The target was a copper chaperone-like protein from Leptospira.

Target sequence: MKEIRLTVEGMTCLHCLKTIESALKEAGFTGKANLENREVVYYGKGTTEELSKVKETILKKGYKPE

Starting antibody Fv, numbered sequentially along each chain: VH: EVQLVESGGGLVQPGGSLRLSCAASGFTFSNSEMHWVRQAPGKGLEWVASIYVPEGDTSYADSVKGRFTISADTSKNTAYLQMNSLRAEDTAVYYCARLGGYFYPDIGGYFDYWGQGTLVTVSS VL: DIQMTQSPSSLSASVGDRVTITCRASQSISRFLAWYQQKPGKAPKLLIYSATTLQSGVPSRFSGSRSGTDFTLTISSLQPEDFATYYCQQSNTYSFTFGQGTKVEIK

All structures and outcomes described here came from computational predictions, and none was measured in an experiment.

## Trial 1: Heavy-chain Tyr102

Heavy-chain Y102L, in CDR-H3, was predicted to weaken binding relative to the starting design, the first incumbent. Tyr102 had formed backbone-to-backbone hydrogen bonds with the target's helical Leu14 and His15 and rested against both. The variant could not be placed reliably on the target. Leucine has neither a ring nor a polar tip, so it may have had less to offer His15.

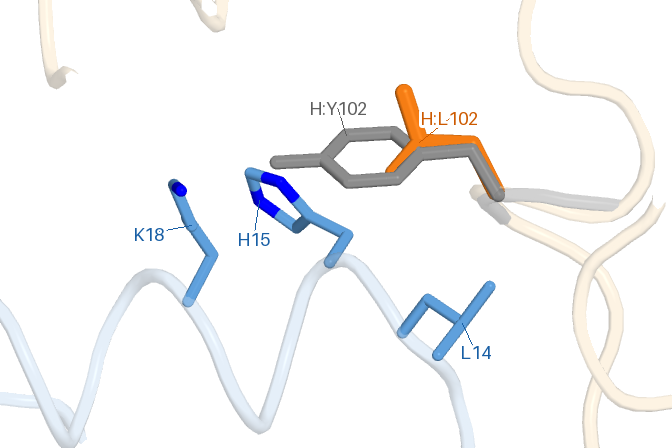
Heavy-chain Y102L near target Leu14, His15 and Lys18, with the old side chain gray, the new one orange and target residues blue. Here and below, any dashes link polar atoms that lie close in one sampled model; only those that persist from model to model count as bonds in the text.

## Trial 2: Heavy-chain Asp106 and light-chain Asn92

Together, heavy-chain D106Q and light-chain N92W were expected to hurt. Asp106 had made a salt bridge with target Arg38 and a backbone hydrogen bond with Thr12. Asn92, in CDR-L3, had hydrogen-bonded to target Asn34, Leu35 and Glu36. The new binding geometry was uncertain, but glutamine's lack of charge or tryptophan's bulk could have been responsible.

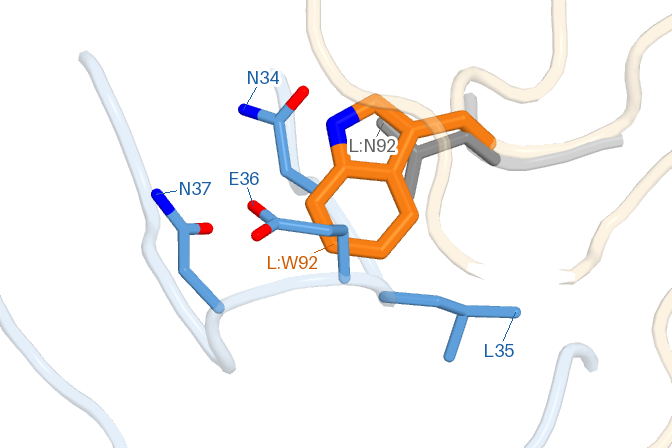
Light-chain N92W overlaid on the earlier pose, near target Asn34, Leu35, Glu36 and Asn37.

## Trial 3: Heavy-chain Phe103 and Tyr104

Heavy-chain F103P and Y104V were predicted to destabilize the complex greatly. Phe103 had lain against target His15, while Tyr104 only grazed Thr12 and Cys13. No dependable arrangement emerged for the variant. Proline removes the aromatic ring and restricts the backbone, which might have distorted CDR-H3, although its effect was not separated from valine's.

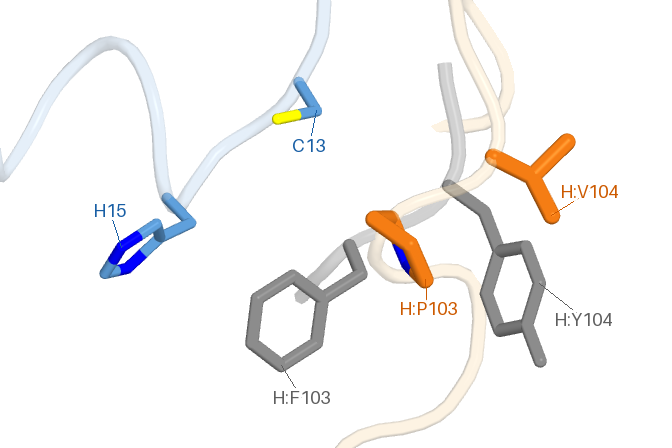
Heavy-chain F103P and Y104V beside target Cys13 and His15.

## Trial 4: Light-chain Tyr94 and Phe96

Light-chain Y94G with F96Y was predicted to weaken binding. These CDR-L3 rings had contacted the target helix, Tyr94 at Lys18 and Phe96 at Leu14, and their replacements left the docking unresolved. Glycine discards a whole side chain, while tyrosine brings a hydroxyl to a nonpolar contact. Either could have been costly.

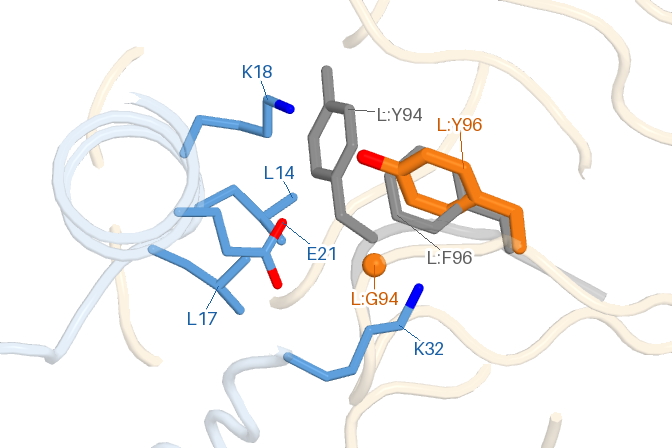
Light-chain Y94G and F96Y overlaid on the earlier pose, near target Leu14, Leu17, Lys18, Glu21 and Lys32.

## Trial 5: Light-chain Ser28 and Ser91

The light-chain mutations S28R and S91Y were expected to hurt. Ser28, in CDR-L1, had touched and hydrogen-bonded to target Glu36, while Ser91 only brushed Leu14 and Leu35. Arginine can in principle pair with glutamate, but the model gave no trustworthy geometry to support this. One or both larger side chains may have lacked room.

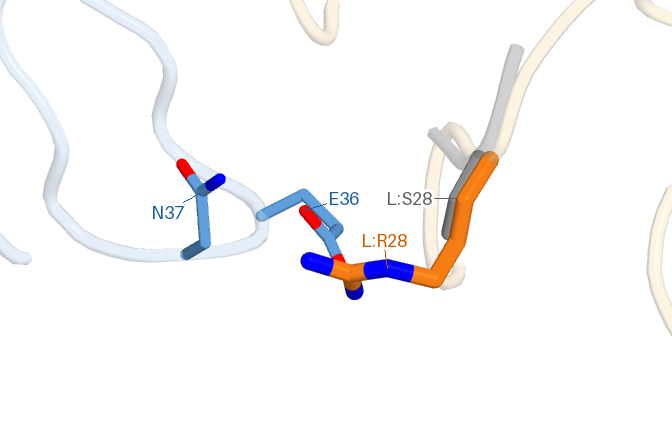
Light-chain S28R overlaid on the earlier pose, beside target Glu36 and Asn37.

## Trial 6: Light-chain Asn92 and Thr93

Light-chain N92I and T93L brought a large predicted loss of stability. Asn92 had supplied hydrogen bonds along target Asn34 to Glu36, and Thr93 had leaned on Asn34. The variant's position was uncertain. Two hydrocarbon side chains probably suited this largely polar stretch poorly, since neither can hydrogen-bond.

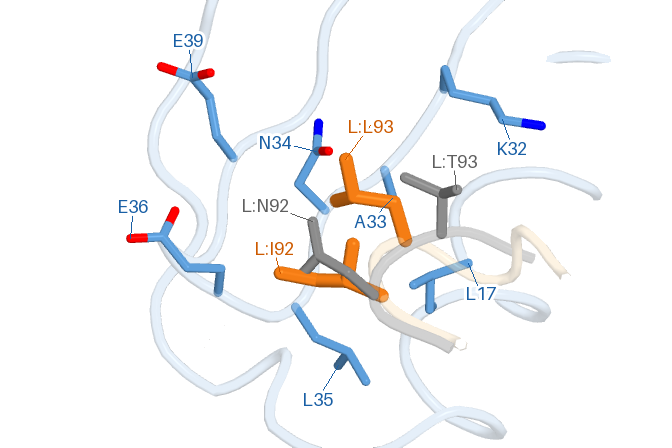
Light-chain N92I and T93L overlaid on the earlier pose, with target Leu17, Lys32 to Glu36, and Glu39.

## Trial 7: Light-chain Asn92

Light-chain N92S was predicted to strengthen binding, and the variant became the incumbent. Serine preserved the hydrogen bond to target Asn34, the backbone pairing with Leu35 and the bond to the Glu36 backbone. It gave up a further bond to the Leu35 backbone and the packing against Glu36. The gain thus came with fewer contacts at this position, perhaps because a smaller polar side chain fitted the target loop more easily.

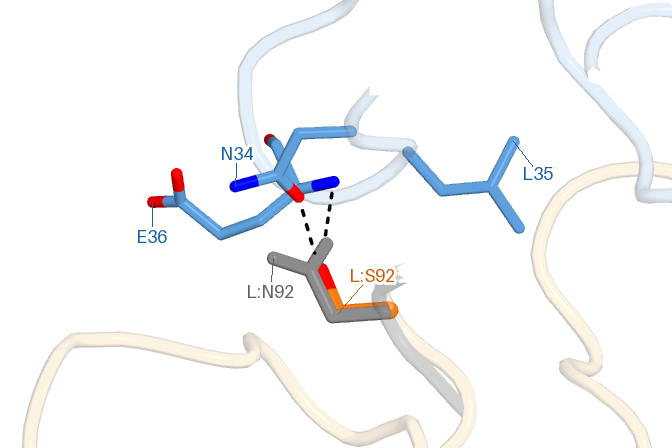
Light-chain N92S beside target Asn34, Leu35 and Glu36.

## Trial 8: Heavy-chain Tyr102 and Tyr104

Heavy-chain Y102D and Y104L were predicted to destabilize the complex. Asp102 kept the backbone bonds to target Leu14 and His15 but lost tyrosine's packing against them. Leu104 remained marginal to Thr12 and Cys13. Heavy-chain Leu99 and light-chain Tyr94 gained contact with Leu14, apparently without compensating. Aspartate may have been too short to engage His15, though Leu104 could also have contributed.

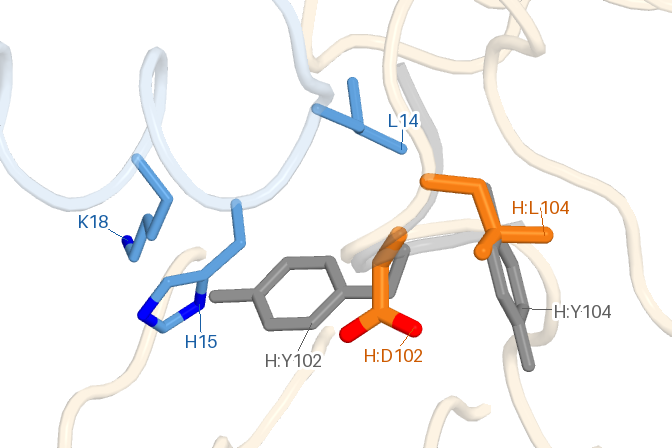
Heavy-chain Y102D and Y104L near target Leu14, His15 and Lys18.

## Trial 9: Heavy-chain Ser59 and Phe103

Heavy-chain S59Q combined with F103T was expected to hurt badly. Ser59, in CDR-H2, had hydrogen-bonded to target Lys18, and Phe103 had met His15. The new contacts could not be assigned reliably. As in trial 3, removing the Phe103 ring accompanied a large loss, suggesting that it mattered, although a second mutation was present each time.

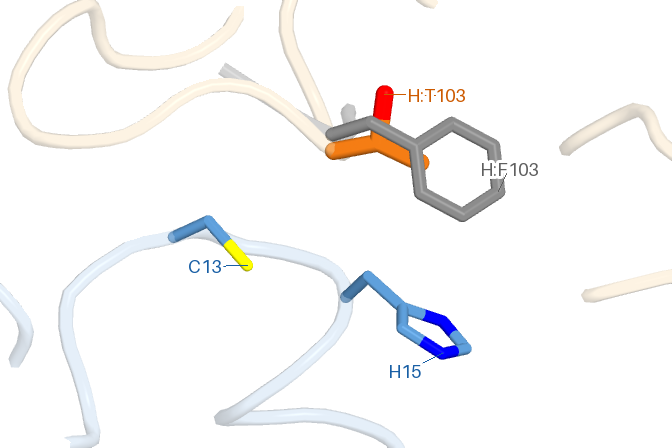
Heavy-chain F103T beside target Cys13 and His15.

## Trial 10: Heavy-chain Asp106

On its own, heavy-chain D106Y was predicted to weaken binding sharply. Aspartate had paired with Arg38 on a target strand while its backbone bonded to Thr12. With tyrosine, no convincing docking was found. Both neutral replacements tried here were in disfavored variants, consistent with a need for negative charge opposite Arg38, though tyrosine's size may have added to the cost.

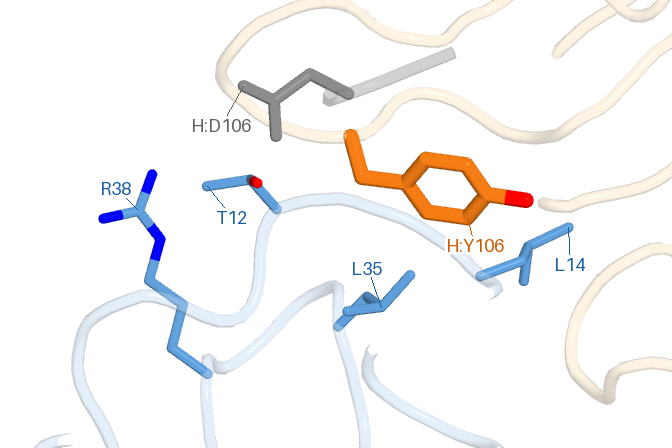
Heavy-chain D106Y with target Thr12, Leu14, Leu35 and Arg38.

## Trial 11: Light-chain Phe32 and Ser95

Light-chain F32W and S95Y were predicted to destabilize the complex severely. Phe32, in CDR-L1, had nestled against target Leu35 and Glu36, whereas Ser95 had no consistent target contact. The variant's placement was unclear. Tryptophan may have crowded the target loop, or tyrosine may have reshaped CDR-L3.

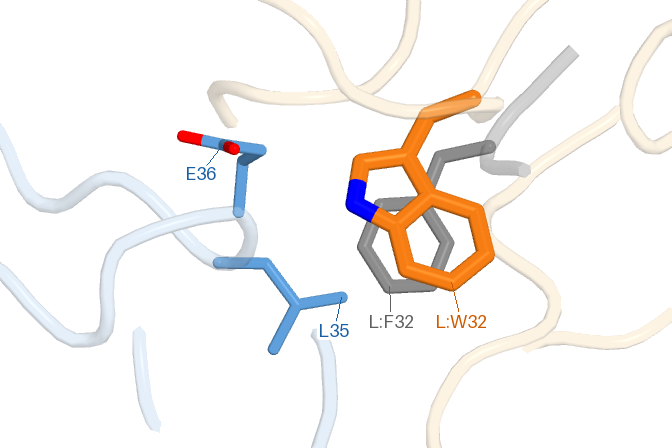
Light-chain F32W beside target Leu35 and Glu36.

## Trial 12: Heavy-chain Glu33 and Tyr52

Heavy-chain E33D and Y52L were expected to help, and both passed into the new incumbent. Position 33, in CDR-H1, had no persistent target contact before or after. Leu52, in CDR-H2, touched target His15 as tyrosine had.

The differences lay elsewhere in the heavy chain. Glu55 gained a hydrogen bond to His15 and Asp57 settled against Lys18 and Ser22, while Tyr102 lost its packing with Leu14 and Phe103 with His15. The smaller side chains may have let CDR-H2 approach the helix, but neither mutation was tested alone.

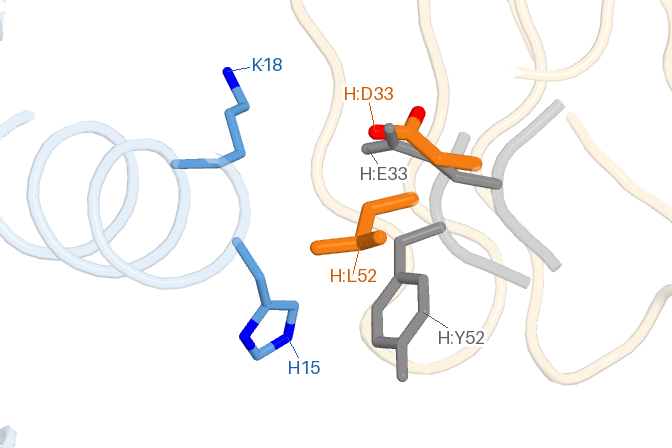
Heavy-chain Y52L and E33D near target His15 and Lys18.

## Trial 13: Heavy-chain Tyr102 and Tyr104

Heavy-chain Y102R and Y104S were predicted to stabilize the complex, and this variant replaced the incumbent. Arg102 retained the backbone bonds to target Leu14 and His15 and exchanged tyrosine's packing on His15 for another hydrogen bond to it. Ser104 stayed at the fringe of Thr12 and Cys13.

Elsewhere in the heavy chain, Leu99 gained contact with Leu14 and Phe103 returned to His15. Leu52 and Glu55 lost their contacts with His15, and Asp57 its packing against Lys18. Arginine's long reach and polar tip may have offered what leucine and aspartate could not, although Ser104 might share the credit.

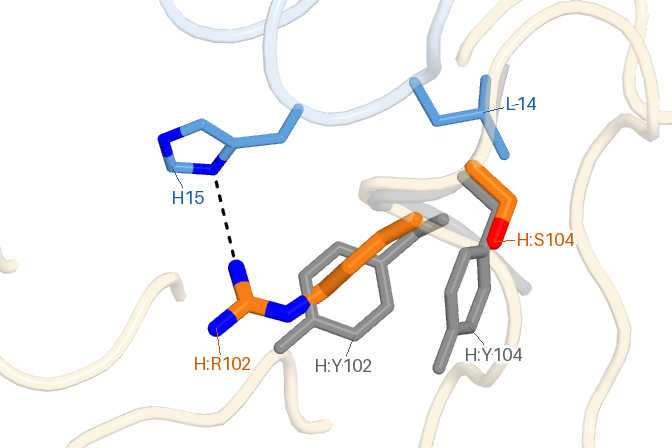
Heavy-chain Y102R and Y104S beside target Leu14 and His15.

## Trial 14: Heavy-chain Gly101 and light-chain Ser92

Heavy-chain G101S with the light-chain reversion S92N was predicted to weaken binding. Neither residue at 101 engaged the target steadily. Asn92 regained the extra bond to the backbone of target Leu35 but lacked serine's bond to Asn34, and light-chain Ser28 and Phe32 stopped packing against Glu36. This agreed with the preference for serine in trial 7, though replacing glycine might also have strained CDR-H3.

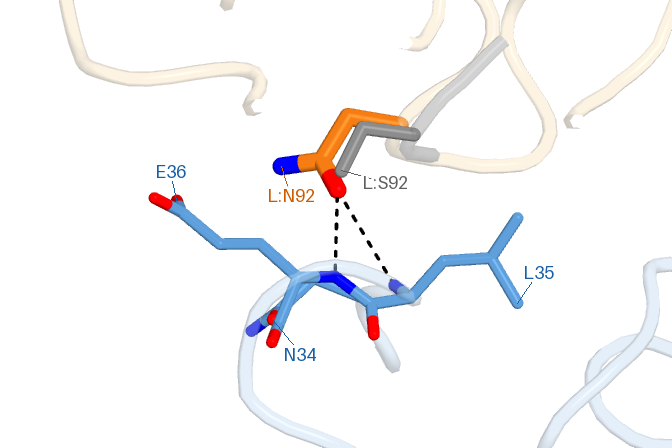
Light-chain S92N beside target Asn34, Leu35 and Glu36.

## Trial 15: Heavy-chain Asp57 and Gly109

Heavy-chain D57H and G109M were expected to hurt substantially. Asp57 had touched and hydrogen-bonded to target Ser22, while Gly109 only skimmed Leu14. The variant had no well-defined placement. Histidine may have disturbed the Ser22 bond, or methionine may have overfilled the space near Leu14.

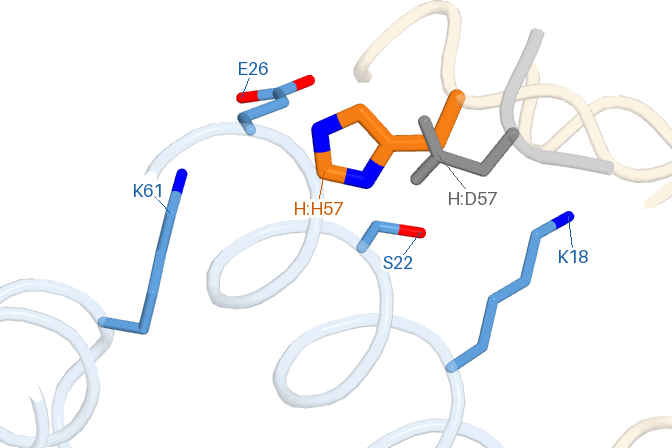
Heavy-chain D57H with target Lys18, Ser22, Glu26 and Lys61.

## The final design and the target's preferences

The best design came from trial 13 and carried heavy-chain E33D, Y52L, Y102R and Y104S with light-chain N92S. It was predicted to bind far better than the start, with a confidently modelled interface.

Final sequences: VH: EVQLVESGGGLVQPGGSLRLSCAASGFTFSNSDMHWVRQAPGKGLEWVASILVPEGDTSYADSVKGRFTISADTSKNTAYLQMNSLRAEDTAVYYCARLGGRFSPDIGGYFDYWGQGTLVTVSS VL: DIQMTQSPSSLSASVGDRVTITCRASQSISRFLAWYQQKPGKAPKLLIYSATTLQSGVPSRFSGSRSGTDFTLTISSLQPEDFATYYCQQSSTYSFTFGQGTKVEIK

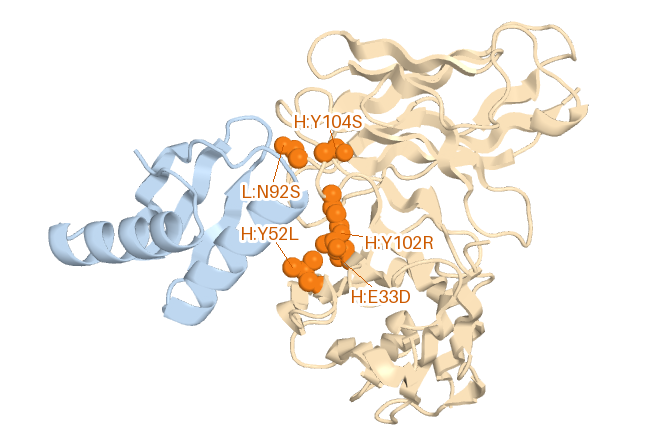
The final complex, with the target pale blue, the binder pale orange and side chains differing from the start as orange spheres.

Along the target helix, the predictions favored nonpolar contacts surrounded by hydrogen bonds. Leu14 was met by heavy-chain Leu99 and light-chain Phe96. His15 took the ring of heavy-chain Phe103 and the long, polar Arg102, whose backbone also bonded to Leu14 and His15. Lys18 lay against heavy-chain Leu52 and light-chain Tyr94, which also touched Leu17, and it hydrogen-bonded to heavy-chain Ser59 and the Thr58 backbone. Ser22 paired with heavy-chain Asp57.

Beyond the helix, the predictions favored an acidic residue at heavy-chain 106, opposite target Arg38. For target Asn34 to Glu36, they favored small polar side chains at light-chain 28, 92 and 93, alongside the Phe32 ring.

The clearest mutations to avoid were heavy-chain D106Y and Y102L, each disfavored on its own. Evidence from paired mutations also argued, less firmly, against removing the rings of heavy-chain Phe103 or light-chain Tyr94, placing bulky or hydrophobic residues at light-chain 92, and enlarging small residues at the edge of the interface.